Reading a minibinder's interface with a MarR-type protein

The starting design is a 64-residue minibinder that rests its second and third helices against its target, an HTH marR-type domain-containing protein.

Starting design: QNYVLLAIRAGRRAKSYTGQAMFRYFLRRLKKEKTRASKQRLGRITFELILEAEANDANAPADQ

Target: MSAIRTADEDTVERLRDLPPSAKLVAKVLEYEGTLTQSELAEETLLPARTVRYALNRLDEEGVVDSRFSFTDARKRIYALALAE

Predicted structure:
């Protein structure tokens, strides 16, 4: 289990080629836990489009998990994905 | 401790939206870190990300 590559190291490599905005969003989720797009935009003061793009890139790479909010089914909530 | 100062210097000079966002978040998060080691780690990550954001803005399309 202590192989040279772990799930955390695979996540680091997945982030390597992503834009800095995606890396910031991932870091914010690491510290804050679970947030919506609007909360991420609020926390970062990045434009909403930038946050959406960052989250899409993170989702494509498997870095984040998303699901719909219980209180508003049209809102997605995001968190860092657990190790594969 | 040097990385906290490096992050502050880089953040004050940041011109990109992303670099400025990293600096603002860094300042708020720094208040929550309880140990010197965690502050240093936060500072290093922030410093490196701000530098990357500034370099990326200079070389990449503005629609990031």
């Amino acid at each position: 289990m202590s192989a040279i590559r772990t799930a955390d190291e695979d996540t680091v490599e997945r982030l390597r080629d992503l834009p800095p905005s995606a890396k910031l969003v991932a870091k914010v989720l690491e510290y804050e836990g679970t947030l919506t797009q609007s909360e991420l935009a609020e926390e970062t003061l990045l434009p909403a489009r930038t946050v959406r793009y960052a989250l899409n890139r993170l989702d494509e790479e498997g870095v984040v998990d998303s699901r719909f909010s219980f209180t508003d089914a049209r809102k997605r909530i995001y968190a860092l994905a657990l190790a594969e | 401790q040097n990385y906290v100062l490096l992050a502050i210097r880089a953040g004050r000079r940041a011109k990109s939206y992303t670099g400025q966002a990293m600096f603002r978040y860094f300042l708020r998060r720094l208040k929550k870190e309880k140990t010197r080691a965690s502050k240093q780690r936060l500072g290093r990550i922030t410093f490196e990300l701000i530098l990357e954001a500034e370099a990326n803005d200079a070389n990449a399309p503005a629609d990031q």

Binder helix 2 spans target residues from P20 to E32 and also reaches E43 through L46. Helix 3 lies along target P20, K23, K27 and Y31. All structures and outcomes here come from computation, with designs compared by an interface score, and none comes from experiment.

What happens with Y25K, in binder helix 2? Prediction: the variant is inferior to the start by the score. The tyrosine lies against target V28 and Y31 and hydrogen bonds to E32, whereas the lysine variant cannot be placed reliably. This largely nonpolar patch probably suits a ring better than a flexible, charged chain.

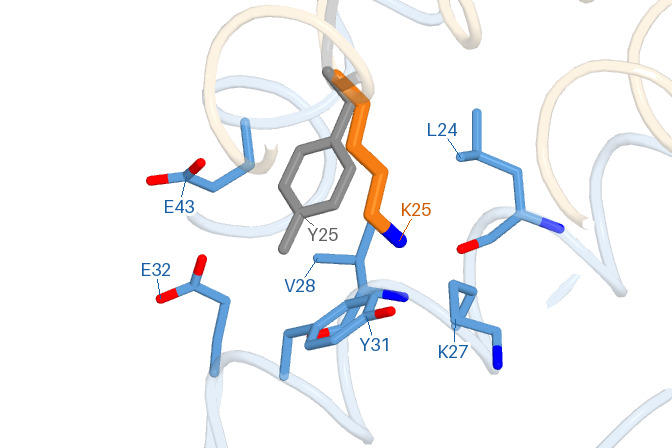
Y25K laid onto the earlier pose, with the old side chain gray, the new one orange, and target residues including V28, Y31 and E32 blue. In every panel, a dashed line is a polar contact in that particular model; the text follows the consensus of the predictions, so the two can differ.

How does E52D, in helix 3, compare with the start? Prediction: it is superior by the score and becomes the running best. Glutamate touches target P20 and K23 and forms a salt bridge with K23. Aspartate keeps only the bridge, while binder Y17 gains contact with target L46. The shorter acid may let the binder settle differently.

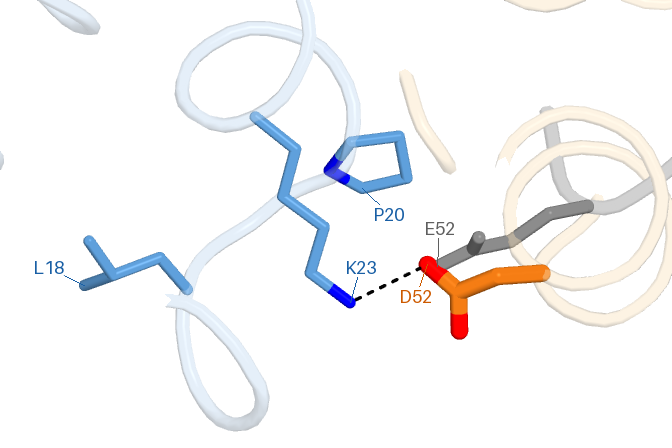
E52D beside target L18, P20 and K23.

What about exchanging one base for another in helix 2, with R28K? Prediction: the score is essentially unchanged, so arginine stays. Lysine preserves the salt bridge to target E43 but loses arginine's packing and backbone hydrogen bond there, and binder Y17 leaves target L46. The positive charge seems to be what counts.

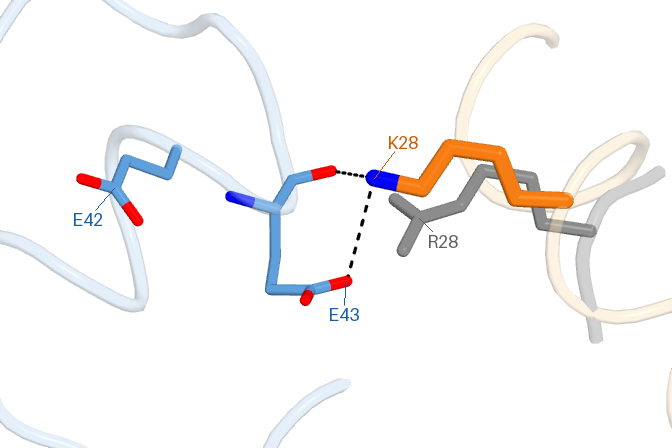
R28K beside target E42 and E43.

Does P61A, in the binder's tail, make a difference? Prediction: it is level with the running best and is not kept. Neither proline nor alanine holds a lasting contact with the target in this comparison.

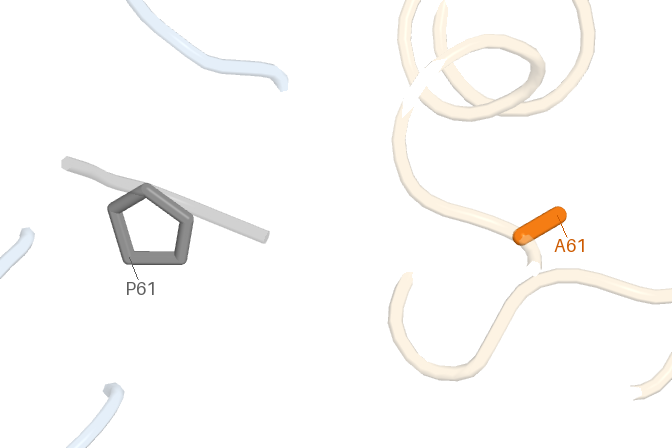
P61A, with the old binder laid onto the new pose and no target residue near enough to draw.

And D63E, farther along the tail? Prediction: the two designs are comparable by the score, and aspartate remains. Its salt bridge with target R49 gives way to simple contact between glutamate and R49, which suggests that the bridge contributes little.

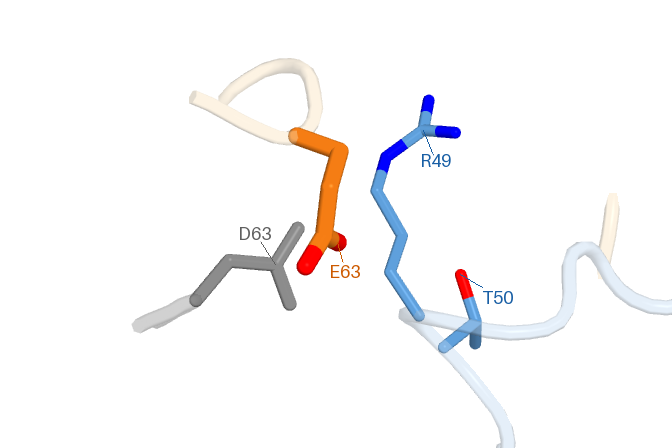
D63E near target R49 and T50, with the old binder laid onto the new pose.

What does E33I do in the loop after helix 2? Prediction: by the score, it is inferior. Glutamate only grazes target Y31, and the isoleucine variant has no dependable placement. So faint a contact does not explain the loss.

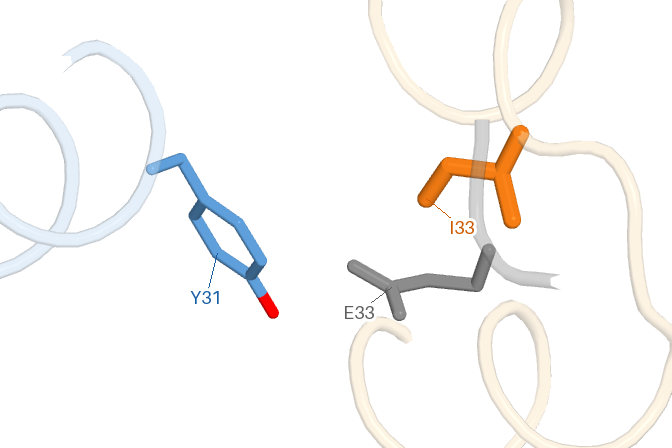
E33I near target Y31.

How does Y25W fare in helix 2? Prediction: tryptophan is superior by the score and is carried forward with D52. In the running best, tyrosine touches target V28 and hydrogen bonds to E32. Tryptophan gives up that bond but spreads across target L24, K27, V28 and Y31, while binder K32 gains a salt bridge to target E32. The broader ring plausibly covers this face of the target helix more fully.

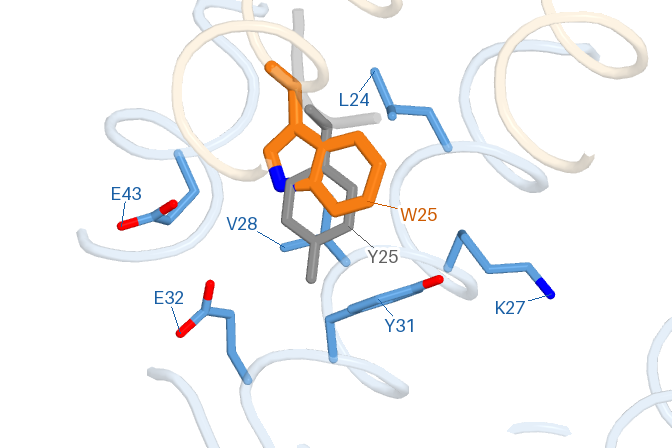
Y25W among target L24, K27, V28, Y31 and E32.

What follows from A21I, a turn earlier in that helix? Prediction: the result is far inferior by the score. Alanine sits against target L46, whereas isoleucine meets T44 and L45. Binder T18 also loses target S21, and binder K32 loses its bridge. A bulky, branched side chain may keep the helix from seating closely.

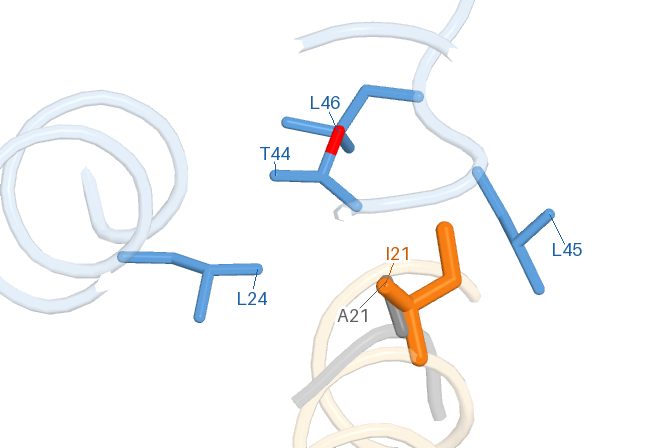
A21I near target L24, T44, L45 and L46.

Where does D52L, in helix 3, rank? Prediction: it is inferior to the running best by the score. Leucine touches target K23 but cannot reproduce aspartate's salt bridge, and the binder's K32 bridge disappears too. Taken with E52D, this points to a preference for a short acid opposite target K23.

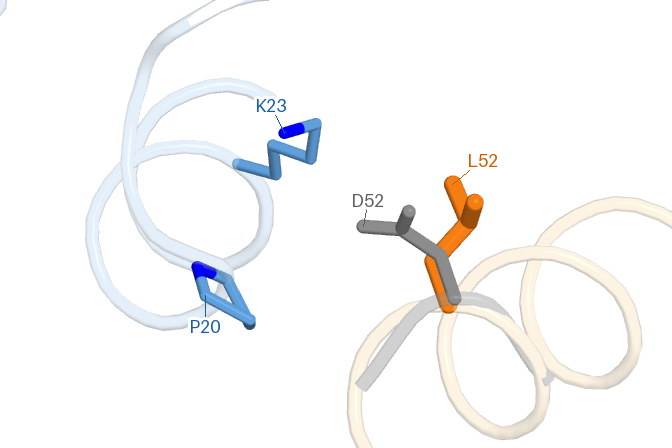
D52L beside target P20 and K23.

What if R28D reverses a charge in helix 2? Prediction: the score marks this substitution as inferior. Arginine here hydrogen bonds to the backbone of target E42, while aspartate finds no stable partner, and binder K32 loses its bridge. Since lysine is tolerated, the acidic target pair E42 and E43 probably favors a long, positive neighbor.

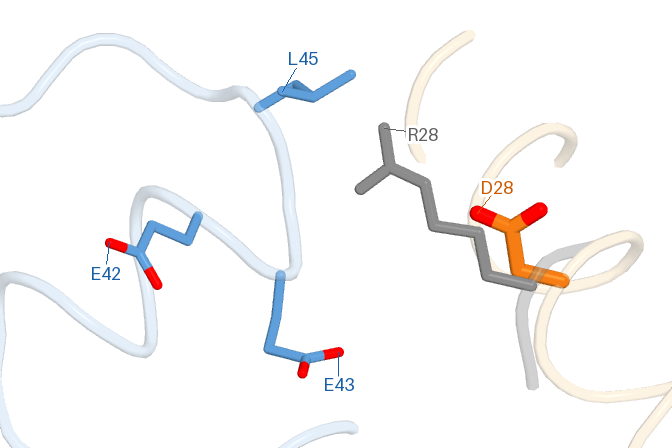
R28D near target E42, E43 and L45.

How does the design respond to L42V, in helix 3? Prediction: valine is inferior by the score. Both side chains touch target Y31, but with valine, binder W25 loses target K27 and binder K32 loses its bridge. Leucine's longer reach may help hold the surrounding contacts in place.

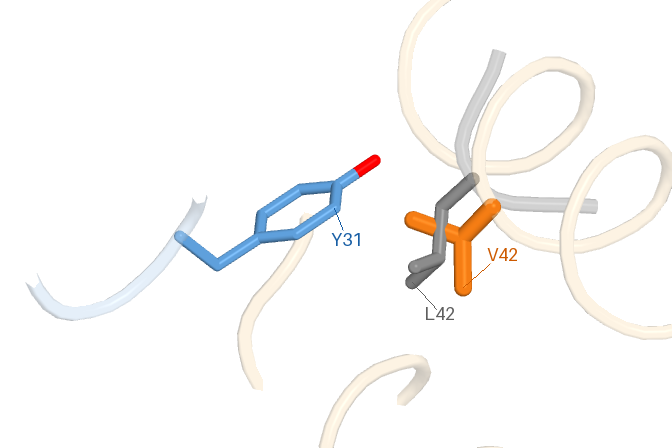
L42V beside target Y31.

What is the effect of R29K, in helix 2? Prediction: this variant is inferior by a wide margin in score. Arginine lies against target Y31 and pairs with E32. Lysine pairs with target E32 and E43 but leaves Y31, and the binder's K32 bridge is lost. Arginine's flat end group suits aromatic neighbors, so charge alone is probably insufficient here.

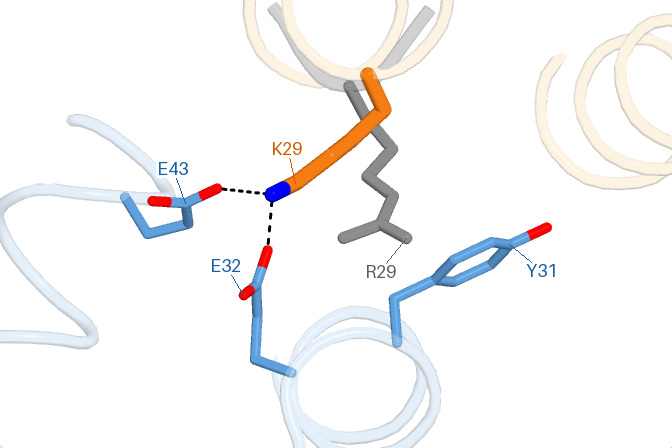
R29K among target Y31, E32 and E43.

What comes of W25L, in helix 2? Prediction: leucine is far inferior by the score. Tryptophan covers target L24, K27, V28 and Y31, while the leucine variant yields no trustworthy bound arrangement. Alongside the lysine and tyrosine results, this suggests that the site calls for a large aromatic surface beyond mere hydrophobicity.

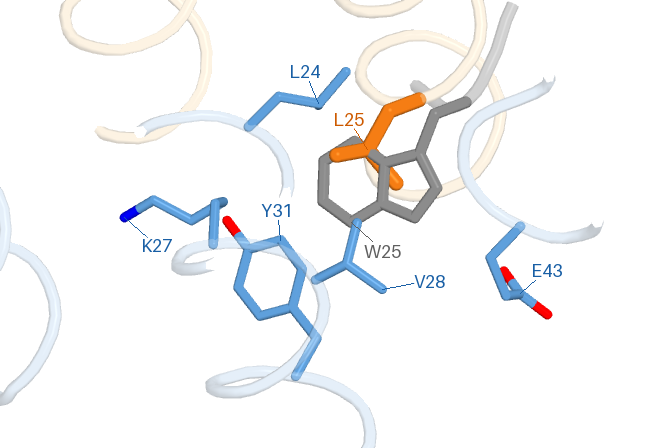
W25L among target L24, K27, V28 and Y31.

How does Y17E, early in helix 2, turn out? Prediction: it roughly ties the running best and is not adopted. Tyrosine hydrogen bonds to the backbone of target L45 and leans on L46 and P47. Glutamate retains only the P47 contact, so the others appear dispensable.

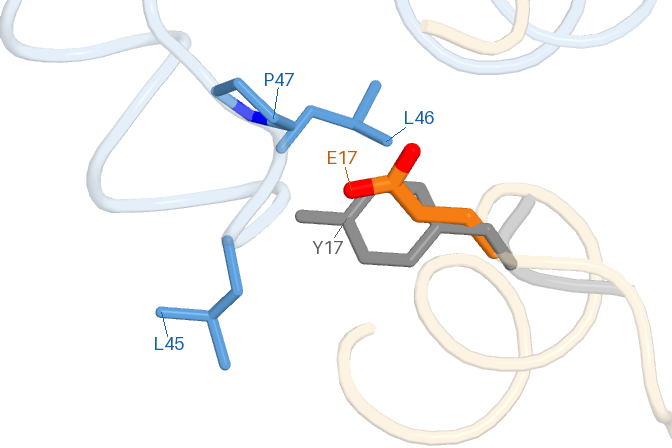
Y17E beside target L45, L46 and P47.

And a nonpolar replacement at that position, Y17I? Prediction: the score is about the same, and tyrosine stays. In place of tyrosine's contacts, isoleucine merely brushes target L46, so the position seems permissive. Binder K32 also loses its bridge at no evident cost, a reason not to blame earlier losses on that bridge alone.

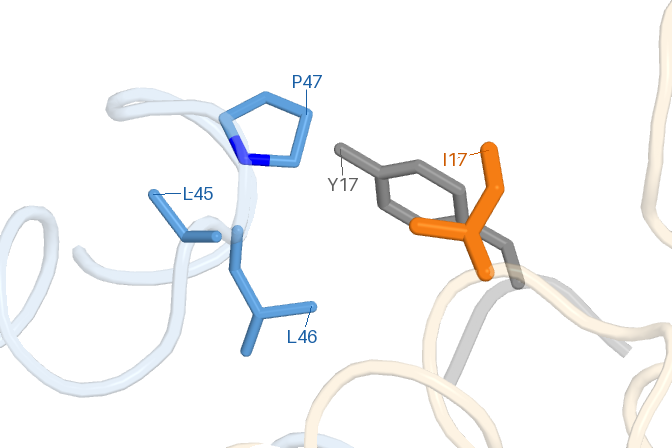
Y17I beside target L45, L46 and P47.

What does A60D bring to the binder's tail? Prediction: it is superior by the score and joins W25 and D52 in the running best. Neither alanine nor aspartate touches the target consistently in this comparison, so the contacts leave the gain unexplained.

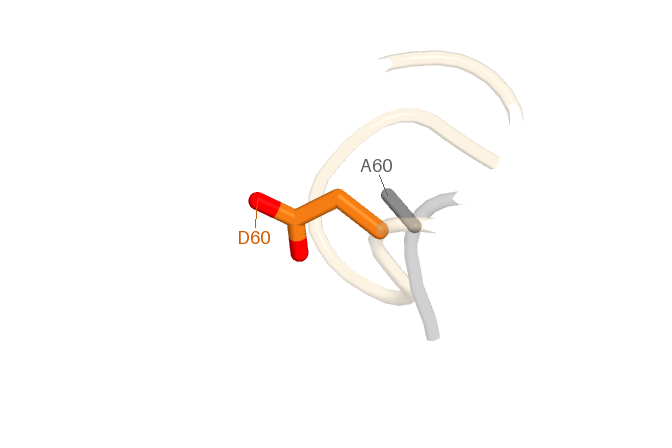
A60D, with no target residue near enough to draw.

How does L49W play out in helix 3? Prediction: the score places it as far inferior. Leucine contacts target K23 and K27, and tryptophan adds L24. Meanwhile binder R41 moves away from the like charge of target K27 but loses its salt bridge to E30 and hydrogen bond to Y31. The large ring may displace the helix.

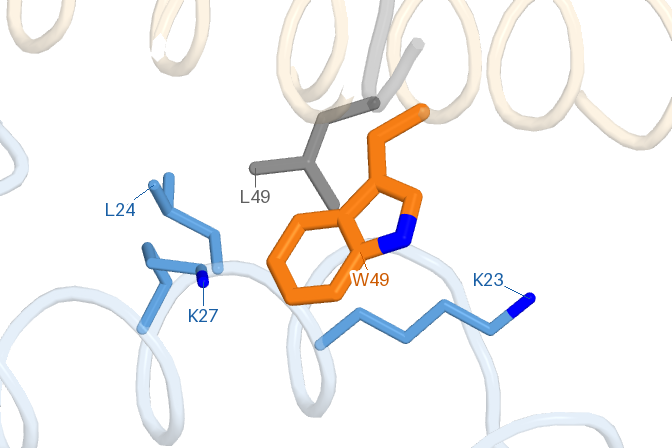
L49W beside target K23, L24 and K27.

What happens when I45E puts an acid into helix 3? Prediction: glutamate is superior by the score and is carried forward. Isoleucine rests against target K27 and Y31. Glutamate still touches K27, adds a salt bridge to it and hydrogen bonds to Y31, while binder R41 no longer sits near that lysine. These changes apparently outweigh the nearby negative charge of target E30 and the lost contact between binder A21 and target L46.

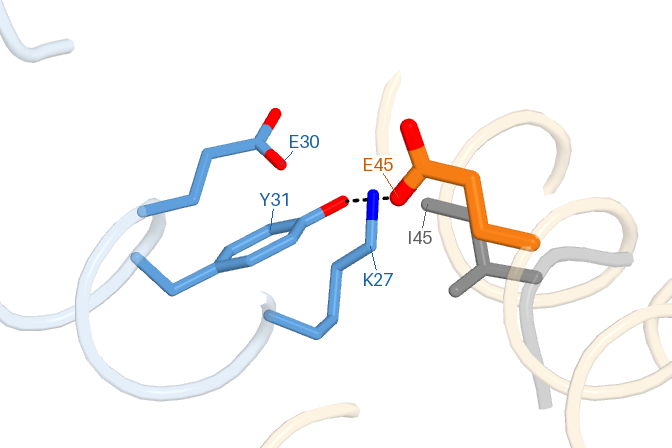
I45E among target K27, E30 and Y31.

What of R41E, a turn earlier in helix 3? Prediction: it is on a par with the running best, so arginine is retained. Arginine now only skims target R5, T6, E30 and Y31, and glutamate makes no persistent contact, although binder A21 regains target L46. There seems to be little at stake at this position.

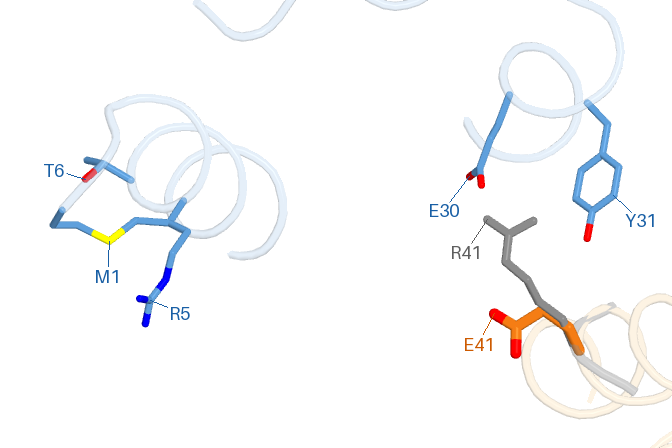
R41E near target R5, T6, E30 and Y31.

The best design overall carries Y25W, I45E, E52D and A60D. It is far superior to the start by the score, and its interface is predicted with confidence. In this model the tail also meets the target: binder D60 touches target P19, P20 and S21 and hydrogen bonds to S21, although these contacts are not seen in the A60D trial itself.

Final design: QNYVLLAIRAGRRAKSYTGQAMFRWFLRRLKKEKTRASKQRLGRETFELILDAEANDANDPADQ

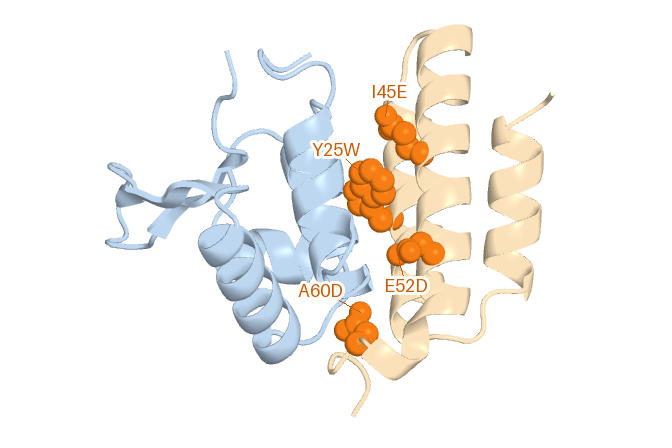
The final complex, with the target pale blue, the binder pale orange and the side chains that differ from the start as orange spheres.

Against this target, the predictions favor a broad aromatic residue at binder position 25, with tryptophan the best of those tried, covering target L24, K27, V28 and Y31. Around target Y31 they favor binder arginine at 29 and leucine at 42. The target's lysines are best met by acids, with glutamate at 45 for K27 and aspartate at 52 for K23. Binder position 21 does better small, 49 with the moderate bulk of leucine, and 28 with a positive charge. Aspartate at 60 and glutamate at 33 are preferred for less clear reasons, while 17, 41, 61 and 63 tolerate the substitutions tried.

The predictions argue most strongly against added bulk at binder positions 21 and 49, leucine at 25 and lysine at 29. They also disfavor lysine at 25, aspartate at 28, valine at 42, and nonpolar replacements for the acids at 33 and 52.